# Minibinder design against a DUF732 domain-containing protein

The target was a DUF732 domain-containing protein from Acidimicrobiia.

Target sequence: MIPKLRVLVTCLAAVMAATACGDDGTNDDKVTVAGKPYVEAMTTSLADHGASGIDLSVTEARCIAPKWVNILDPDQLSQASVEPSQLEPDQGLDDKAAEVALSDAEIAKLVDAFGECDVDLTRSFVRSLTEGATLTEDDETCLVDAVPDDLVRRMVSVEITKGTDASDDDPELMAELFEALGTCPGAIDLGR

Starting binder: MSFRELFREYGESILEILFRSFGERWFESLHRYFLEKYGDPEIVRLFEEYRERFERYYEERRR

This is the structural model for those sequences.
Amino acid sequence: MIPKLRVLVTCLAAVMAATACGDDGTNDDKVTVAGKPYVEAMTTSLADHGASGIDLSVTEARCIAPKWVNILDPDQLSQASVEPSQLEPDQGLDDKAAEVALSDAEIAKLVDAFGECDVDLTRSFVRSLTEGATLTEDDETCLVDAVPDDLVRRMVSVEITKGTDASDDDPELMAELFEALGTCPGAIDLGR
Amino acid sequence: MSFRELFREYGESILEILFRSFGERWFESLHRYFLEKYGDPEIVRLFEEYRERFERYYEERRR
Repeated sequence: MIPKLRVLVTCLAAVMAATACGDDGTNDDKVTVAGKPYVEAMTTSLADHGASGIDLSVTEARCIAPKWVNILDPDQLSQASVEPSQLEPDQGLDDKAAEVALSDAEIAKLVDAFGECDVDLTRSFVRSLTEGATLTEDDETCLVDAVPDDLVRRMVSVEITKGTDASDDDPELMAELFEALGTCPGAIDLGR
Repeated sequence: MSFRELFREYGESILEILFRSFGERWFESLHRYFLEKYGDPEIVRLFEEYRERFERYYEERRR
């Protein structure tokens, strides 16, 4: 027979451990119980596949995912029978369920989440464009300065809603990007 | 630098960056857009020349 005294010691240790759990600090994005499965799936997808061709760290994905799920609204996702695994940013956050159709204001908030999570969107976009090339810091800075932030935001807006390649069909966006890249001839003259 | 000079000197390098980052569909749209916007036969010719290199590069990436 185990003495009752051993049980009392175990209970005290459990109480002390529970008391220590509450000092985590900040939580800027509240996650409902209904939203939790969507946040977990979104975090995994962002960390594994990125968004709009932009690679994200696990830390960045953990920051962005709850913001995006709150904008999409977990109750609306559930009512539309959207499964958590269907939230794949690289495939597009399309409106397969009509009740999840995003307004321009909601799309702007989705894009704003990158900056709120310390993602330098324009620099990340430039690095994605020049993947596989070795750039000096001066050349990267030229490209970051040449590519307008608004252009990057418009391209990312299309790609997170429609899928990573969706901006291909917009010749004005592609022409603006072409012309911006042309202002940094040293950076684009790769190995000639 | 004029747009023609920009395209002649750097156009292939810029198009290669866009090819790496985006699918194939942008090329026809951009080609038509620059033809309409600039109306310059030299730009049209250079696009066509670069298309052949683009298609060869794309085929190599499939293998």

All structures and outcomes here were computed, and none was confirmed by experiment.

## Helix 1 and the aromatic contacts

Judged against the starting binder, the S13A candidate's predicted hold on the target was firmer. In binder helix 1, Ser13 had only grazed the target's Ile188 and Asp189. Ala13 packed against target Arg192, which also gained a salt bridge to binder Glu16. Alanine's methyl group and preference for helices may have suited this spot. This became the working design.

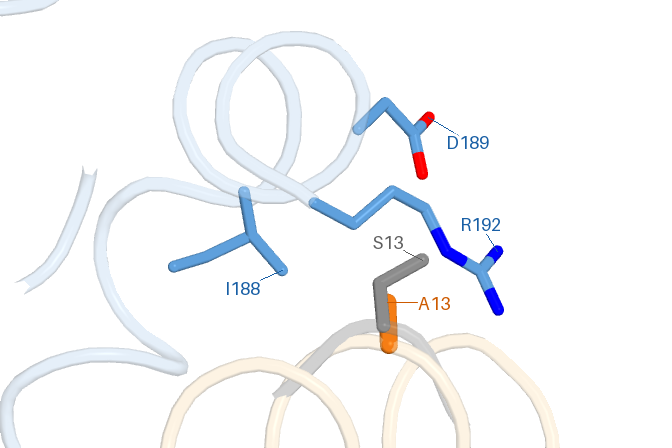
S13A near target Ile188, Asp189 and Arg192, with the old side chain gray, the new one orange and target residues blue. Dashes in these pictures mark polar contacts in a single prediction; the text goes by what most predictions agree on, which may be fewer bonds.

Engineered into the working design, F7Y/W26R loosened predicted binding sharply. Binder Phe7 had rested on target Phe178, and Trp26, in helix 2, on target Asp168 and Met174. Both swaps put polar groups into packed positions, but with no reliable pose, neither could be singled out.

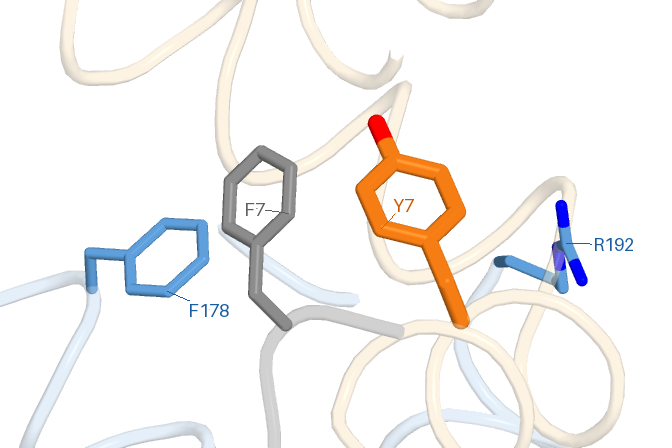
F7Y laid onto the earlier design's pose, with target Phe178 and Arg192.

Next came A13E/K37R, which hurt modelled binding badly. Binder Ala13 had packed on target Arg192, and Lys37, in helix 2, had formed a salt bridge with target Glu179. The new charges looked complementary to those partners, yet no dependable complex emerged. Crowding at position 13 was one possible cause.

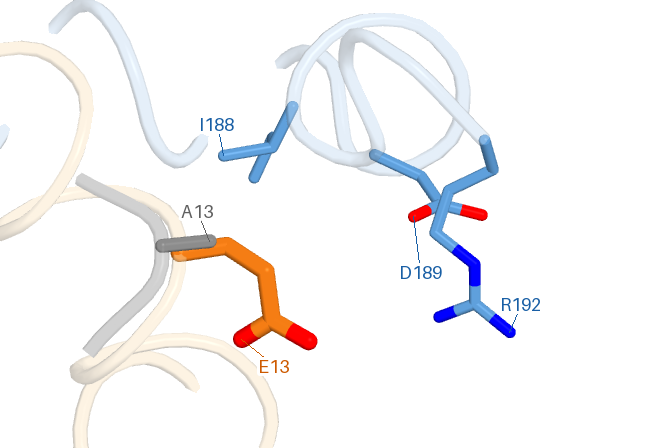
A13E with target Ile188, Asp189 and Arg192.

## The hydrophobic center and its edges

The L18M/L30M candidate's expected affinity sank far below the working design's. Binder Met18, in helix 1, kept leucine's contacts with target Met174, Leu177 and Phe178 and added Leu181. Met30, in helix 2, kept target Met174 but lost Ala175. Flexible methionines may have fitted less snugly than leucines despite the added reach.

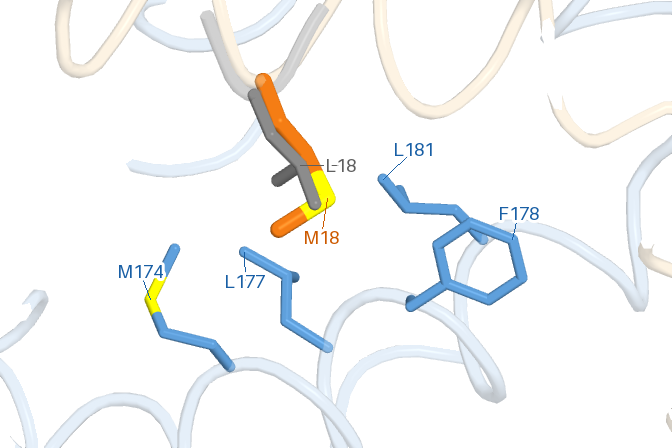
L18M with target Met174, Leu177, Phe178 and Leu181.

Against the working design, E12D/Y38W had a much looser predicted hold and no trustworthy pose. Binder Glu12 had just reached target Arg192, while Tyr38, in helix 2, had hydrogen-bonded to target Glu179. Shortening the acid or replacing the hydroxyl-bearing ring with a bulkier one could each have contributed.

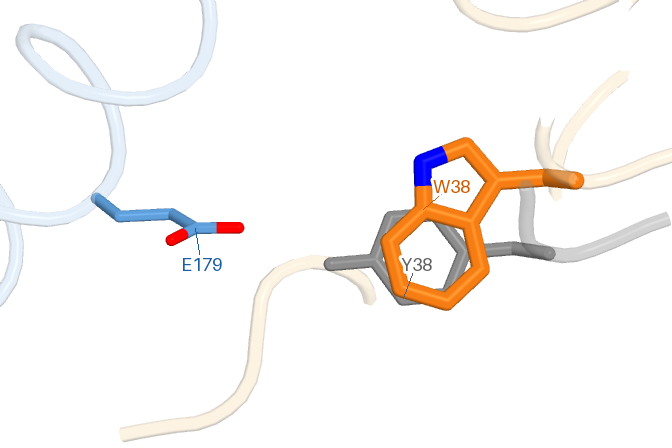
Y38W with target Glu179.

Introduced alone, F34L greatly weakened predicted binding. The binder's Phe34, in helix 2, had covered the target's Ala175 and Phe178, and with leucine the binder could not be placed reliably. Hydrophobicity alone seemed insufficient where a broad, flat ring had been.

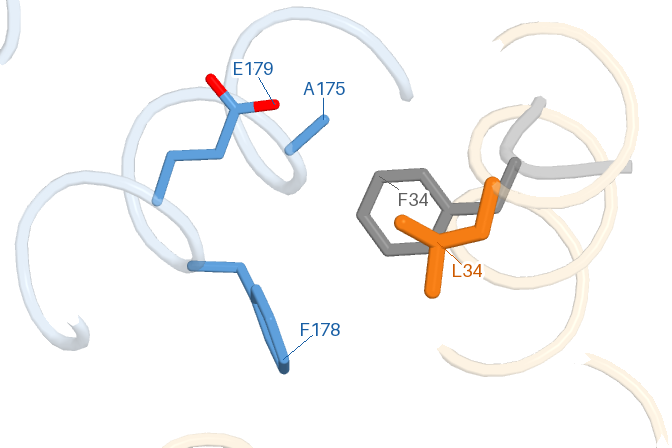
F34L with target Ala175, Phe178 and Glu179.

As for F3L/R20N, it did heavy damage to modelled binding and left the pose uncertain. In binder helix 1, Phe3 had packed on target Phe178, and Arg20 had hydrogen-bonded to the target backbone at Leu129 and Gly191. Both replacements were smaller and may have fallen short of these partners.

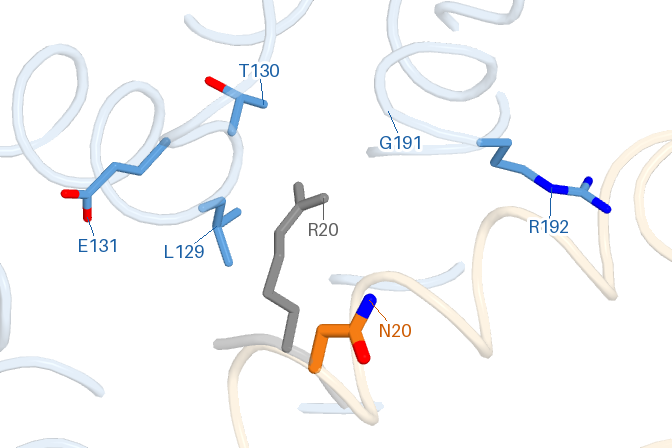
R20N with target Leu129, Thr130, Glu131, Gly191 and Arg192.

## The polar rim and the Ile188 patch

With R25K/K37H, expected affinity dropped below the working design's. Binder Arg25, in helix 2, had formed salt bridges with target Asp165 and Asp168. Lys25 made neither, instead touching Asp168 and Asp169, with a backbone hydrogen bond to the former. Binder His37 lost lysine's salt bridge to target Glu179. The missing charge pairs plausibly explained the decline.

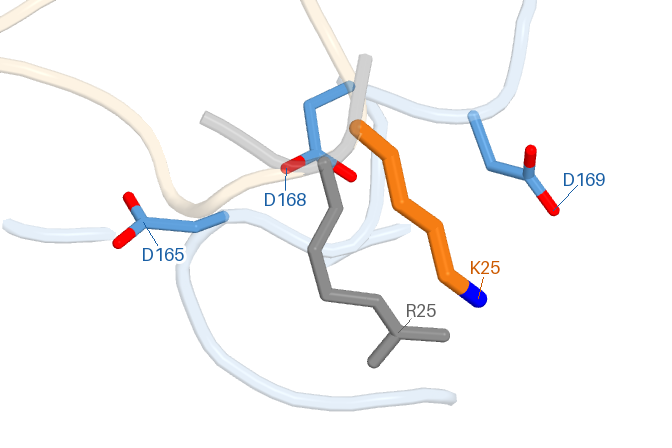
R25K with target Asp165, Asp168 and Asp169.

Compared with the working design, Y10R/E55R held the target more firmly in the prediction. Binder Tyr10, in helix 1, had packed on target Pro185. Arg10 kept that contact, reached Gly182 and Ile188, and hydrogen-bonded to the Gly182 backbone. Position 55, in binder helix 3, made no lasting contact with either side chain, though added positive charge may have suited this acidic target. Both swaps were carried forward, even though binder Lys37 and Tyr38 lost their bonds to target Glu179.

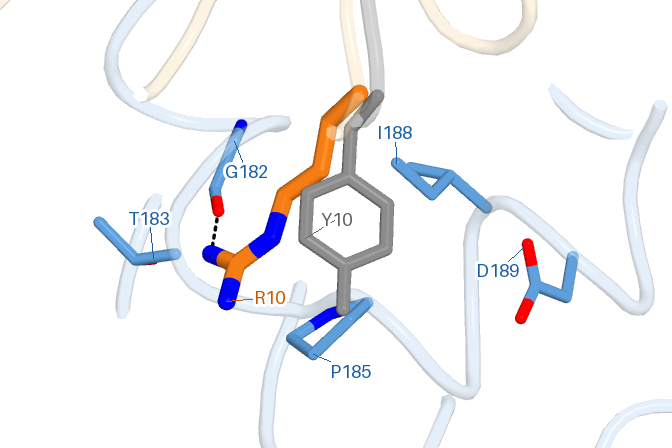
Y10R with target Gly182, Thr183, Pro185, Ile188 and Asp189.

Built into the working design, A13P/S29A/F34Y loosened predicted binding greatly. Binder Pro13 kept target Ile188 but lost Arg192, as did binder Glu16 and Ile17, perhaps because proline distorted helix 1. Binder Ala29, like serine, only brushed target Asp168 and Pro171. Binder Tyr34 preserved the ring's packing and added a hydrogen bond to target Glu179, which did not rescue the combination.

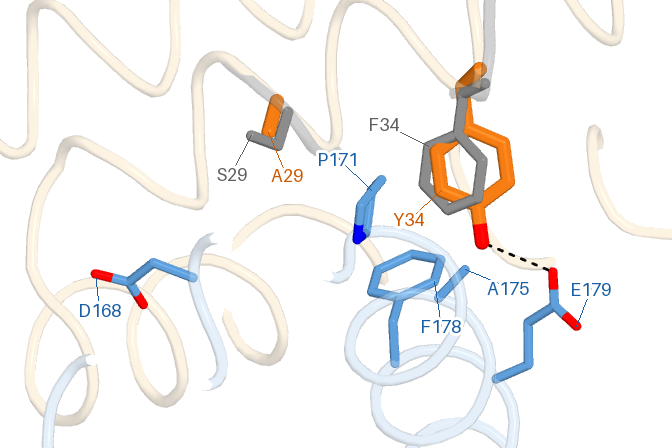
F34Y and S29A with target Asp168, Pro171, Ala175, Phe178 and Glu179.

Then came E16W/I17D, which hurt modelled binding severely and gave no credible pose. Binder Glu16 had paired with target Arg192, and Ile17 had nestled among target Leu129, Ile188, Gly191 and Arg192. The swaps removed a salt bridge and put a charge into a largely nonpolar contact, either of which could have been costly.

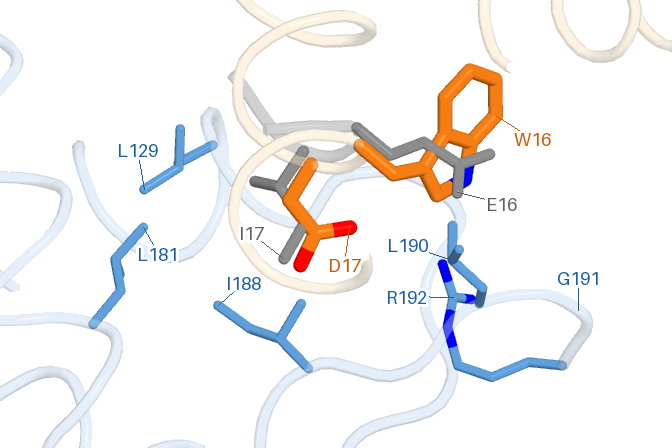
I17D and E16W with target Leu129, Leu181, Ile188, Leu190, Gly191 and Arg192.

The A13S candidate's expected affinity fell below the working design's. Binder Ser13 still packed on target Ile188 but lost alanine's contact with Arg192. Binder Glu16 also lost its salt bridge to that arginine, and Ile17 came away from target Gly191 and Arg192. This reversal of the first swap again suggested that alanine helped seat the target's C-terminal end.

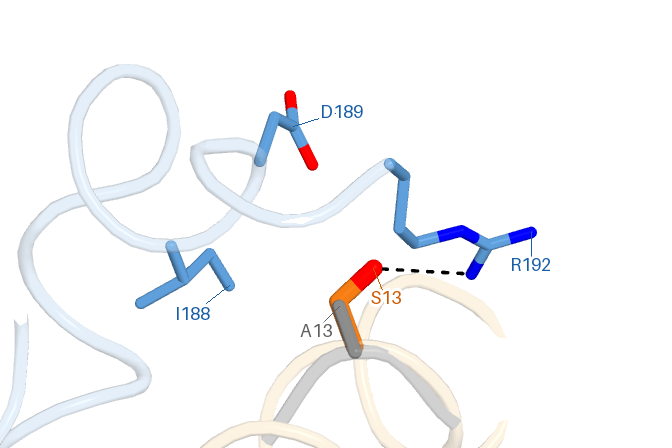
A13S with target Ile188, Asp189 and Arg192.

## Around Met174 and the acidic loop

Set beside the working design, L18I/L46R/E60R had a firmer predicted hold. Binder Ile18 kept leucine's contacts with target Met174 and Phe178 but gave up Leu177 and Leu181. Nearby, binder Arg25 gained hydrogen bonds to target Thr164, and Trp26 packed on target Ala166. Positions 46 and 60, in binder helix 3, had no stable target contact before or after. A shifted fit or the extra positive charge may have helped, and all three swaps were kept.

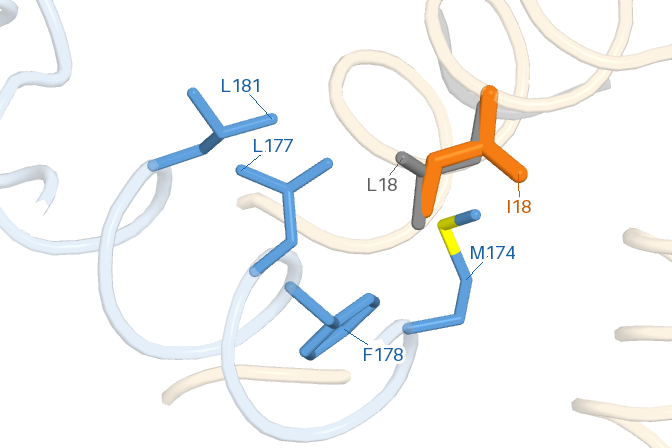
L18I with target Met174, Leu177, Phe178 and Leu181.

Added to the working design, S21Y/E24Y weakened predicted binding considerably. Binder Ser21 had skimmed target Ser128 and Leu129. Tyr21 packed on both and on Phe125, and hydrogen-bonded to the target's Ser52 backbone. Position 24, in binder helix 2, stayed out of steady contact. Binder Phe22 lost target Leu129 and Ile18 lost target Met174, suggesting that the added bulk displaced existing packing.

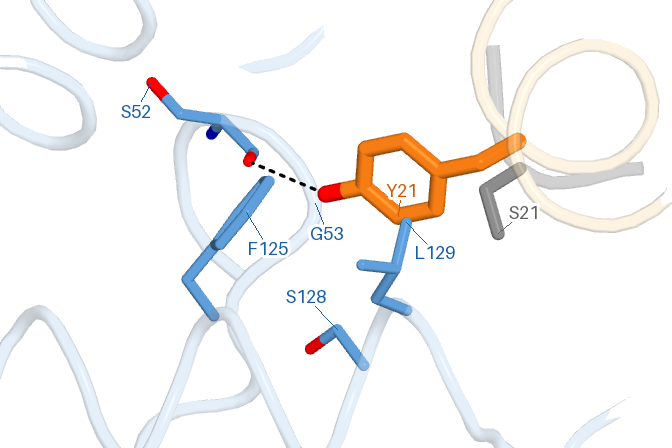
S21Y with target Ser52, Gly53, Phe125, Ser128 and Leu129.

Turning to F34N, this swap hurt modelled binding badly and produced no reliable pose. Small, polar asparagine replaced the binder ring that had covered target Ala175 and Phe178. Together with the leucine result, this pointed to a need for aromatic bulk here.

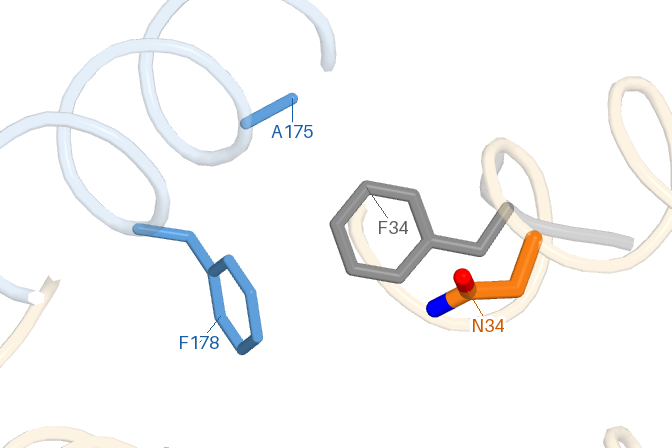
F34N laid onto the earlier design's pose, with target Ala175 and Phe178.

For R10Y/W26S, expected affinity sank well below the working design's. Binder Tyr10 packed on target Pro185 and Ile188 but lacked arginine's hydrogen bond to the Gly182 backbone. Binder Trp26 had hydrogen-bonded to target Glu159 and packed on Ala166, Ser167, Asp170 and Met174, whereas Ser26 touched only Asp168 and Met174. Losing the large indole likely mattered, though its share was not isolated.

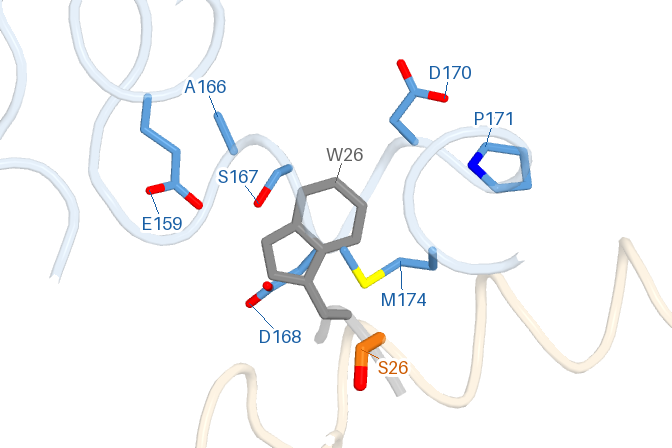
W26S with target Glu159, Ala166, Ser167, Asp168, Asp170, Pro171 and Met174.

Relative to the working design, the I18L/L30F candidate's predicted hold was looser. Binder Leu18 kept target Phe178 and traded Met174 for Leu177 and Leu181. Binder Phe30 touched target Met174 and Ala175, as leucine had. Binder Arg20 lost its hydrogen bond to target Leu129, and Arg25 its bonds to target Thr164, hinting at a shift in the fit.

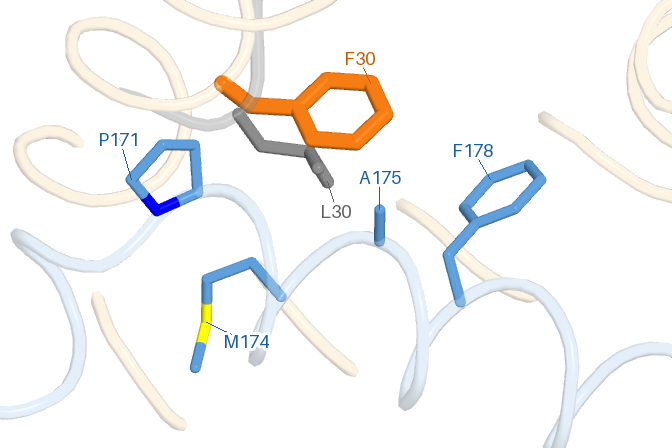
L30F with target Pro171, Met174, Ala175 and Phe178.

Placed in the working design by itself, L30F loosened predicted binding sharply. Binder Phe30 added target Phe178 to leucine's contacts, but Ile18 lost target Met174 and Arg25 again lost its hydrogen bonds to target Thr164. The ring was probably too bulky. The milder decline alongside Leu18 suggested that these two binder positions influenced each other's fit.

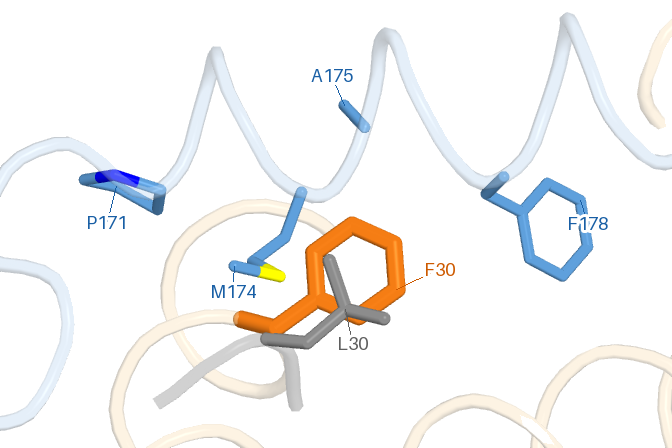
L30F with target Pro171, Met174, Ala175 and Phe178.

## The whole interface

The best design overall carried Y10R/S13A/L18I/L46R/E55R/E60R. It was predicted to bind far better than the starting binder, with a confidently modelled interface.

Final binder: MSFRELFRERGEAILEIIFRSFGERWFESLHRYFLEKYGDPEIVRRFEEYRERFRRYYERRRR

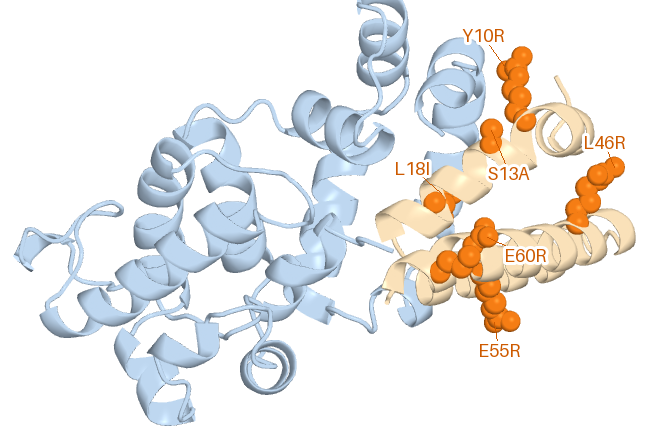
The final complex, with the target pale blue, the binder pale orange and side chains that differ from the start as orange spheres.

The predictions favored a closely fitted hydrophobic center. Binder Phe3, Leu6, Phe7, Ile14, Leu15, Ile18 and Phe34 surrounded target Phe178, while Ile18, Phe22, Trp26 and Leu30 covered target Met174. Single swaps supported phenylalanine at binder position 34, leucine at 30 and alanine at 13. Evidence for a large aromatic at 26 and a nonpolar side chain at 17 came from combined swaps.

At the rim, the favored design used long, charged side chains. Binder Arg10 and Arg20 reached the target backbone, Arg25 and Arg32 met the acidic loop around target Asp165 and Asp168, and Glu12 and Glu16 paired with target Arg192. Added arginines in binder helix 3 accompanied predicted gains but were never tested alone.

The predictions argued against shrinking the binder's aromatic anchors, placing polar groups in the hydrophobic center, or adding bulk at position 30 and possibly 21. A new contact often failed to compensate when neighboring residues lost theirs.